Engineer: How does an antibody grip a surface where charged side chains are interspersed with small nonpolar patches and exposed backbone? That is the problem at this site on the sulfurtransferase TusD homolog from Pseudomonas aeruginosa.

The target is: MKFAIALFDPPHSPAARRALRFSEAALAGGHEIVRLFFYQDGVHSASANVVSGQDEFDLPAAWRELVERNGLDAVVCIAAALRRGVLNAEEAERYGRPGANLGAPWELSGLGQLHEAAQSADRLVCFGGDR

The starting antibody Fv is: VH: QVQLVQSGAEVKKPGASVKVSCKASGYTYKNTLVNWMRQAPGQGLEWMGWIAISSGEPTYADKFQGRVTFTLDTSISTAYMELSRLRSDDTAVYYCARVKKNSIGLHYWGQGTLVTVSS VL: DVVMTQSPLSLPVTLGQPASISCRSSQSLLTFLGSNKLHWYLQKPGQSPQLLIYLASRRASGVPDRFSGSGSGTDFTLKISRVEAEDVGVYYCMQELNTPLTFGQGTKLEIK

Predicted starting complex, target first:
Amino acid sequence: MKFAIALFDPPHSPAARRALRFSEAALAGGHEIVRLFFYQDGVHSASANVVSGQDEFDLPAAWRELVERNGLDAVVCIAAALRRGVLNAEEAERYGRPGANLGAPWELSGLGQLHEAAQSADRLVCFGGDR
Amino acid sequence: QVQLVQSGAEVKKPGASVKVSCKASGYTYKNTLVNWMRQAPGQGLEWMGWIAISSGEPTYADKFQGRVTFTLDTSISTAYMELSRLRSDDTAVYYCARVKKNSIGLHYWGQGTLVTVSS
Amino acid sequence: DVVMTQSPLSLPVTLGQPASISCRSSQSLLTFLGSNKLHWYLQKPGQSPQLLIYLASRRASGVPDRFSGSGSGTDFTLKISRVEAEDVGVYYCMQELNTPLTFGQGTKLEIK
Repeated sequence: MKFAIALFDPPHSPAARRALRFSEAALAGGHEIVRLFFYQDGVHSASANVVSGQDEFDLPAAWRELVERNGLDAVVCIAAALRRGVLNAEEAERYGRPGANLGAPWELSGLGQLHEAAQSADRLVCFGGDR
Repeated sequence: QVQLVQSGAEVKKPGASVKVSCKASGYTYKNTLVNWMRQAPGQGLEWMGWIAISSGEPTYADKFQGRVTFTLDTSISTAYMELSRLRSDDTAVYYCARVKKNSIGLHYWGQGTLVTVSS
Repeated sequence: DVVMTQSPLSLPVTLGQPASISCRSSQSLLTFLGSNKLHWYLQKPGQSPQLLIYLASRRASGVPDRFSGSGSGTDFTLKISRVEAEDVGVYYCMQELNTPLTFGQGTKLEIK
């Protein structure tokens, strides 16, 4: 089965944990993740500046590891990211900001990437945003 | 379809360096790791480290830290492993390996490159 | 470093009979998300390794169903229900939980 995964809630949220658990279980079950999409507060999961506590599971690191070890397409919504101060080097320069906190493997793109993923996937699974 | 092609066998003297290439074809994904392993004659497999294609960030096994360098030339879809200050016990077949898209485990392996270190 | 210990290291088997290879890790390979980060590879004579089983129990594409993987935590098993001539080679388990990634010593399967 082909899944598109969308995360709307911040790192270390219950929804972020559920999204990561679902993603790993889907891959372990032999399914595909055609796109991982971070939107709204979910964009913070891709920030290099999120700090995890010493005894805390490091969800941001776990997301990067999942993407790289499984060769996933991972997209961060550009409008949501810019609004929340999540910038790659290109956008930091464009808007005259002190530095970037987003880098590879994360790609900034628009909401159209979520729509395209929903068309190509068998299921779109959303985590967070609304209870 | 997906193929990893490594550079040819090399013979080196102790103290020299060797650079092994690994060229990917049919592989279009940028969000993955290139793994490097070696296998001494009659021995098992040993992981040397990996390099993230998207960032160029390497991770080295401690045993090789300071002697090995991983690099990329993304314009020609090629990864490189350079091992310096070679010793006779570096004689091995060196492999690159990568995951399949949307999967885990090293599905694609290069054909191997024999590096022989002898005086 | 996670130490991977295979047994047996040499496995002579009669054609058509079952075979079993054990792999033990020095620490649990089970993630808090419930996945075991353990893979099995076969290296046939003169060839590069090939992936057989990933995440302890999932067969890679094109791998015959006579191969099965089981186990969790620290103890894992690869089984071949009926050994064929093409199954000859060296079998390796590998953990992918922590860097450095580590392999077992290998199990050489031969036909008696």

Analyst: All structures and binding effects here are computed predictions, with no laboratory measurement behind them. Numbering runs sequentially along each chain. Each variant is built on, and compared with, the best design so far, called the baseline.

Engineer: What happens with serine in place of heavy-chain Asn102 and aspartate in place of light-chain Glu96?

Analyst: Predicted affinity increases, and both swaps enter the baseline. Ser102 keeps the backbone hydrogen bond to target Asn70 and adds bonds to the backbone of target Ile33 and Gly71. Asp96 forms a salt bridge with target Arg69, while light-chain Lys37 loses one with target Glu24. The shorter side chains may fit more closely, but this pair alone cannot divide the credit.

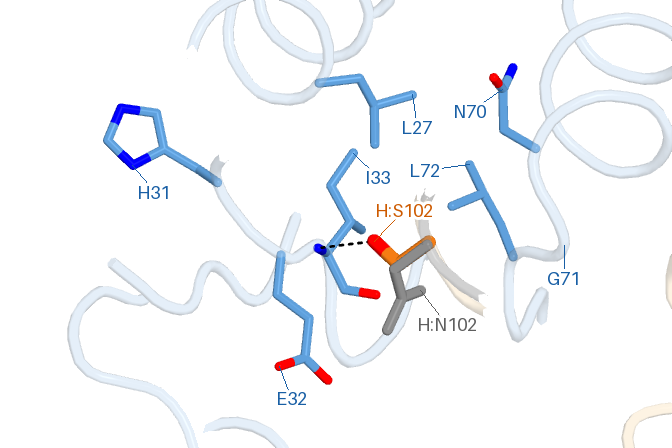
Serine (orange) in place of heavy-chain Asn102 (gray), with target residues including Ile33, Asn70 and Gly71 in blue. Each close-up shows one of several predicted models, with close polar atoms joined by dashes; a bond that most other predictions lack is treated as absent in the text.

Engineer: And tyrosine in place of light-chain Ser35?

Analyst: This swap is predicted to improve binding and is kept. Serine has no stable contact, whereas tyrosine lies against target Glu24 and Ala28. Its ring probably covers helix surface that serine cannot reach.

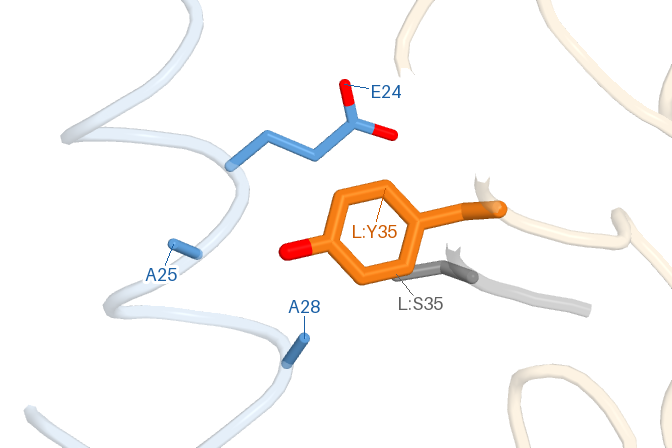
Tyrosine in place of light-chain Ser35, with target Glu24, Ala25 and Ala28.

Engineer: What about valine in place of heavy-chain Ser54?

Analyst: Predicted affinity decreases, so serine stays. It grazes target Glu68, Ala104 and Pro105, while valine settles against Ala104. A branched, nonpolar group may suit this spot poorly, but the contacts, which include new polar bonds elsewhere, do not explain the decline.

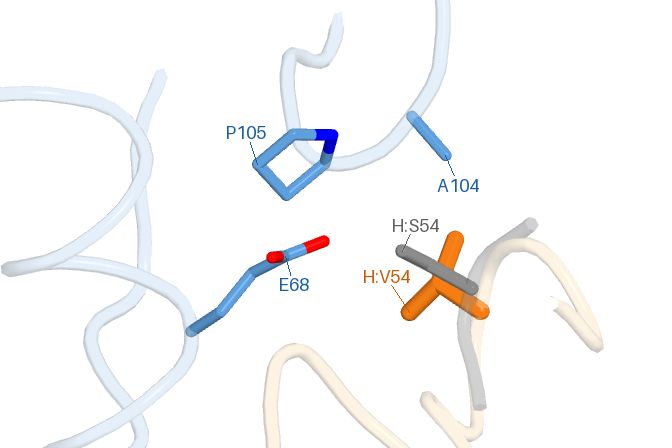
Valine in place of heavy-chain Ser54, with target Glu68, Ala104 and Pro105.

Engineer: Glycine in place of heavy-chain Ser102?

Analyst: That variant is expected to be a much weaker binder and is dropped. Glycine keeps the bond to target Asn70 but loses target Glu32, Ile33 and Gly71, and neighboring heavy-chain Ser103 loses its own backbone bond to Asn70. Removing the hydroxyl and adding flexibility probably loosens the loop.

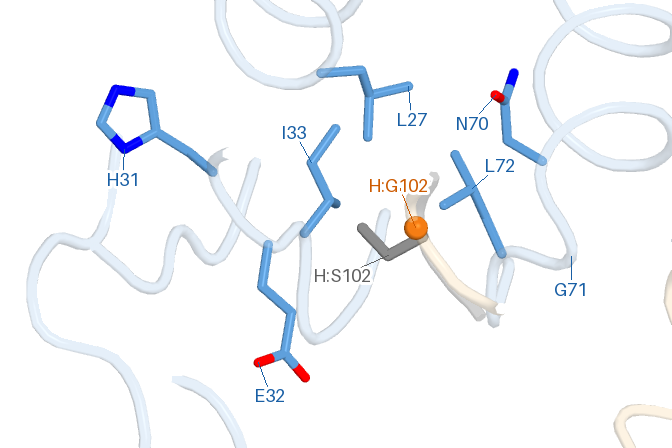
Glycine in place of heavy-chain Ser102, with target Glu32, Ile33, Asn70 and Gly71.

Engineer: How does phenylalanine in place of heavy-chain Tyr29 fare?

Analyst: It is predicted to impair binding, so tyrosine remains. Tyrosine rests against target Asp73, while phenylalanine only brushes target Gly71. The hydroxyl may make the ring a better neighbor for an acidic side chain.

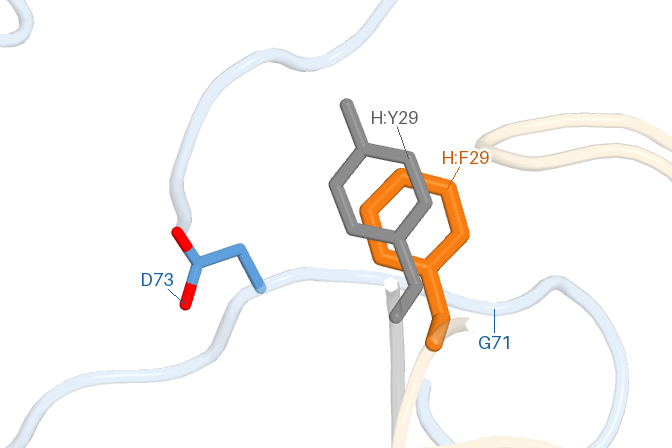
Phenylalanine in place of heavy-chain Tyr29, with target Gly71 and Asp73.

Engineer: And leucine in place of light-chain Tyr35?

Analyst: Predicted affinity decreases slightly, and the baseline holds. Leucine still meets target Ala28 but no longer Glu24, and contacts elsewhere come and go. It seems to replace only part of the ring's coverage.

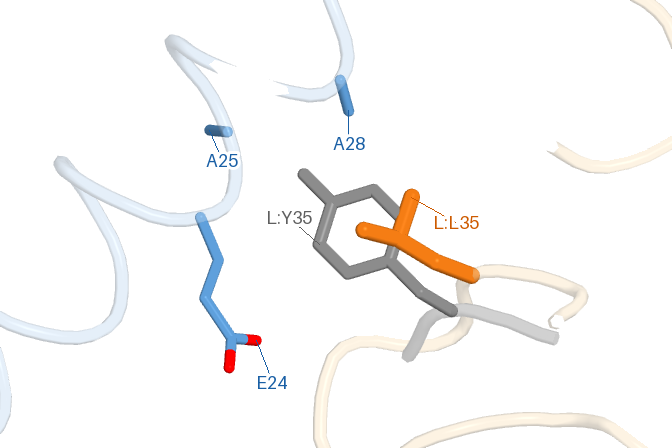
Leucine in place of light-chain Tyr35, with target Glu24, Ala25 and Ala28.

Engineer: What about tryptophan in place of heavy-chain Ser54?

Analyst: It is predicted to impair binding greatly and is discarded. The antibody's placement becomes too uncertain to read contacts from. Serine sits close to target Glu68, Ala104 and Pro105, so limited room could account for both this result and valine's.

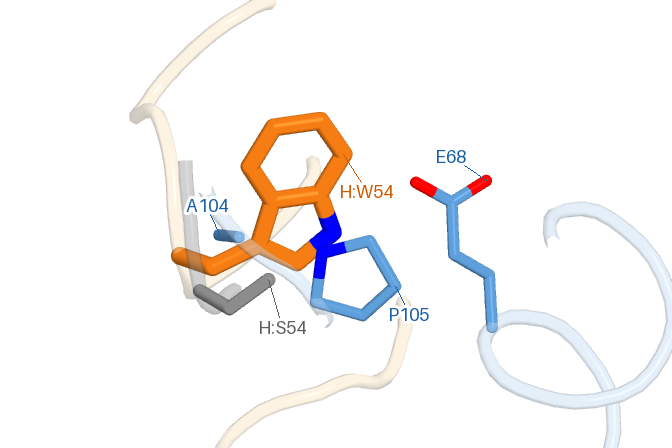
Tryptophan in place of heavy-chain Ser54, with target Glu68, Ala104 and Pro105.

Engineer: Valine in place of light-chain Leu30, together with tyrosine in place of light-chain Phe32?

Analyst: This variant is expected to be a stronger binder and becomes the baseline. Neither residue at position 30 holds a contact, and either ring at 32 lies against target Phe57. Light-chain Leu33 even loses touch with target Leu20. The contacts leave the gain unexplained, and neither swap can be singled out.

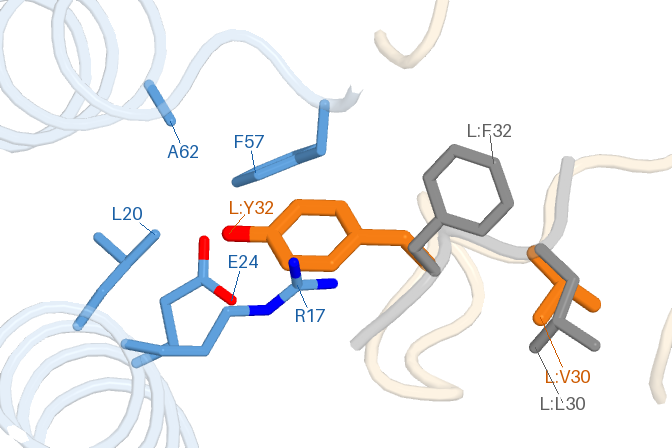
Valine in place of light-chain Leu30 and tyrosine in place of light-chain Phe32, with target Arg17, Leu20 and Phe57.

Engineer: What does threonine in place of heavy-chain Ser102 do?

Analyst: Predicted affinity decreases sharply, so serine is retained. No reliable arrangement of the complex emerges. Threonine also has a hydroxyl, but its extra methyl may prevent the close approach that serine makes to the backbone of target Ile33, Asn70 and Gly71.

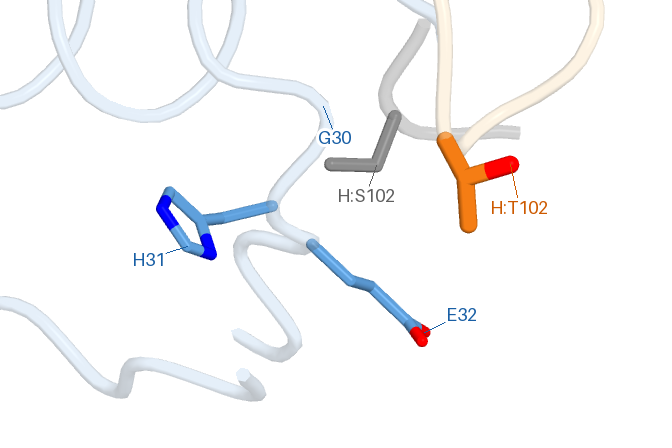
Threonine in place of heavy-chain Ser102, with the baseline overlaid on the variant's pose beside target Gly30, His31 and Glu32.

Engineer: And phenylalanine in place of light-chain Leu33?

Analyst: Predicted affinity increases, and the swap carries forward. Leucine touches target Arg21 and Glu24, and phenylalanine extends that to Arg17 and Leu20. Its flat ring plausibly suits the nonpolar stems of the charged side chains. Nearby, light-chain Tyr32 gains a hydrogen bond to target Arg17, and light-chain Tyr35 reaches target Ala25.

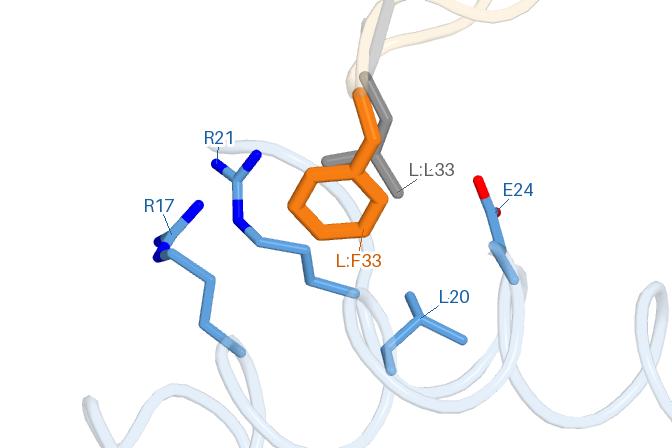
Phenylalanine in place of light-chain Leu33, with target Arg17, Leu20, Arg21 and Glu24.

Engineer: How about histidine in place of heavy-chain Thr32, plus glutamine in place of light-chain Phe33?

Analyst: Predicted affinity is about the same, and neither is adopted. Histidine, like threonine, skims target Glu68 and Gly71. Glutamine keeps target Arg21 and Glu24 but gives up Arg17 and Leu20. Gains elsewhere, including a salt bridge from heavy-chain Lys101 to target Asp73, may compensate.

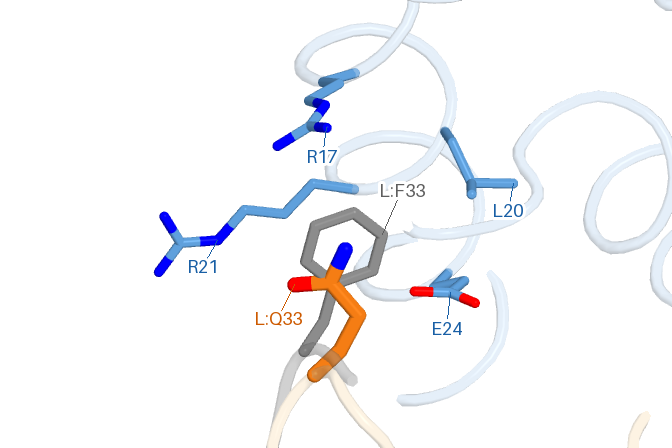
Glutamine in place of light-chain Phe33, with target Arg17, Leu20, Arg21 and Glu24.

Engineer: Arginine in place of light-chain Thr31, with asparagine in place of light-chain Leu55?

Analyst: Predicted binding is essentially unchanged, so the baseline stands. Threonine hardly reaches target Glu24, whereas arginine forms salt bridges with it and target Glu65. However, asparagine gives up most of leucine's contact with target Ala28, and light-chain Tyr32 trades target Arg17 for Glu24. These effects may cancel.

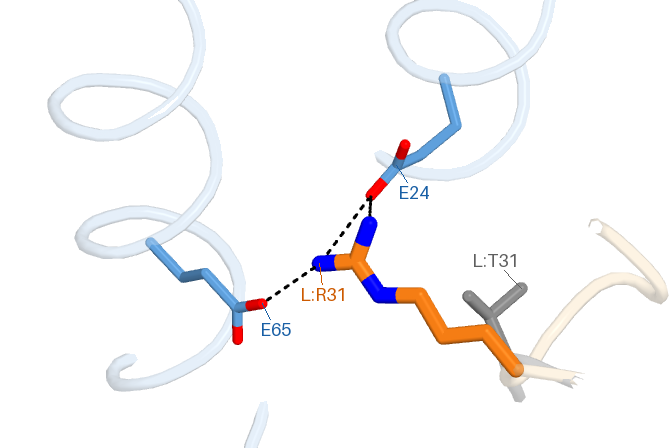
Arginine in place of light-chain Thr31, with target Glu24 and Glu65.

Engineer: What happens with asparagine back in place of heavy-chain Ser102?

Analyst: The reversal is predicted to impair binding and is set aside. Asparagine hydrogen-bonds to target Glu32 and keeps the Asn70 bond, but those to target Ile33 and Gly71 disappear. As a lone swap, it supports a contribution from serine itself.

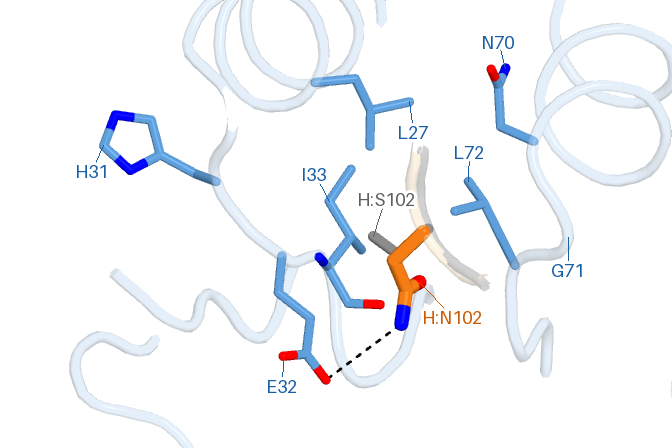
Asparagine in place of heavy-chain Ser102, with target Glu32, Ile33, Gly71 and Leu72.

Engineer: And asparagine in place of heavy-chain Ser102 combined with isoleucine in place of heavy-chain Thr28?

Analyst: This is expected to be a slightly weaker binder, so neither swap is kept. Position 28 has no lasting contact before or after, and light-chain Tyr35 again loses target Ala25. Here asparagine preserves the bonds to target Ile33 and Gly71, so those bonds cannot fully explain serine's advantage.

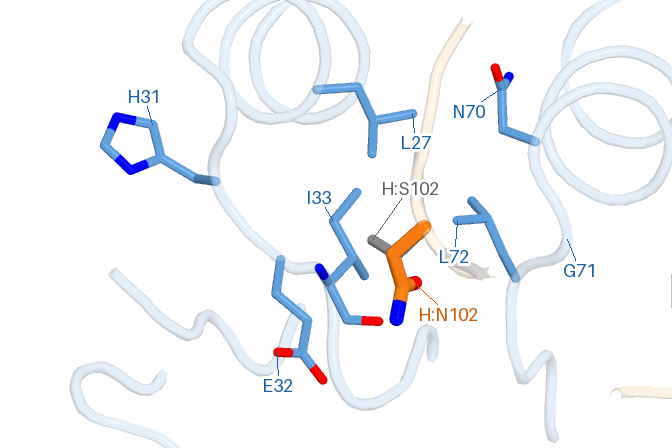
Asparagine in place of heavy-chain Ser102, with target Glu32, Ile33, Asn70 and Gly71.

Engineer: What about lysine in place of heavy-chain Thr32?

Analyst: Predicted affinity decreases greatly, and threonine stays. Threonine lightly touches target Glu68 and Gly71, while the lysine complex is too uncertain to interpret. Histidine appears tolerated in its paired variant, so lysine's reach or charge may matter more than bulk.

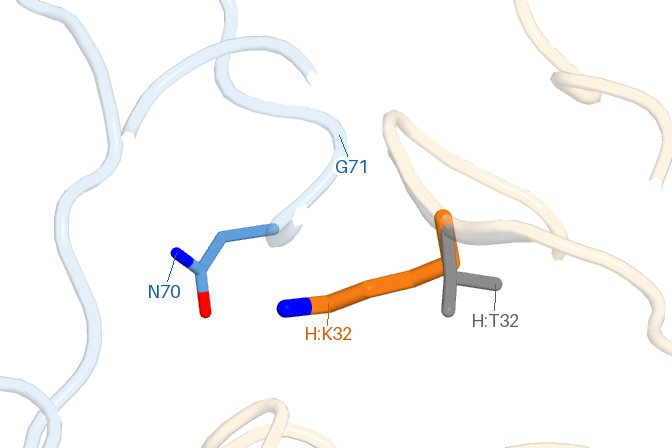
Lysine in place of heavy-chain Thr32, with the baseline overlaid on the variant's pose beside target Asn70 and Gly71.

Engineer: Which design comes out best overall?

Analyst: The one carrying heavy-chain Ser102 and light-chain Val30, Tyr32, Phe33, Tyr35 and Asp96. It is expected to be a much stronger binder than the start, and its interface is modelled with confidence.

Its sequence is: VH: QVQLVQSGAEVKKPGASVKVSCKASGYTYKNTLVNWMRQAPGQGLEWMGWIAISSGEPTYADKFQGRVTFTLDTSISTAYMELSRLRSDDTAVYYCARVKKSSIGLHYWGQGTLVTVSS VL: DVVMTQSPLSLPVTLGQPASISCRSSQSLVTYFGYNKLHWYLQKPGQSPQLLIYLASRRASGVPDRFSGSGSGTDFTLKISRVEAEDVGVYYCMQDLNTPLTFGQGTKLEIK

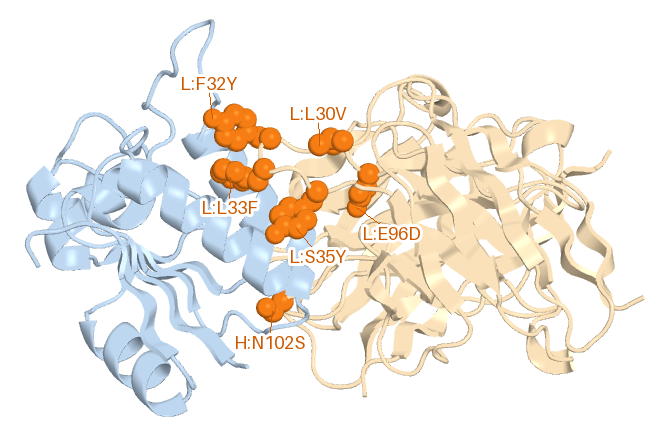
The final complex, with the target pale blue, the antibody pale orange and side chains that differ from the start as orange spheres.

Engineer: So what does this target want from a binder?

Analyst: The predictions favor two main grips. One is hydrogen bonding to the backbone of target Ile33, Asn70 and Gly71, where a small, unbranched serine at heavy-chain 102 does better than asparagine and far better than glycine or threonine. The other is aromatic coverage of the target helix from Arg17 to Ala28 by light-chain Phe33 and Tyr35, although glutamine at 33 holds level in one pair. Heavy-chain Tyr29 is preferred beside target Asp73. Light-chain Val30, Tyr32 and Asp96 have support only from paired swaps.

The predictions argue against enlarging heavy-chain Ser54 or placing lysine at heavy-chain 32. They also caution against chasing salt bridges, since several variants gain them without any rise in predicted affinity.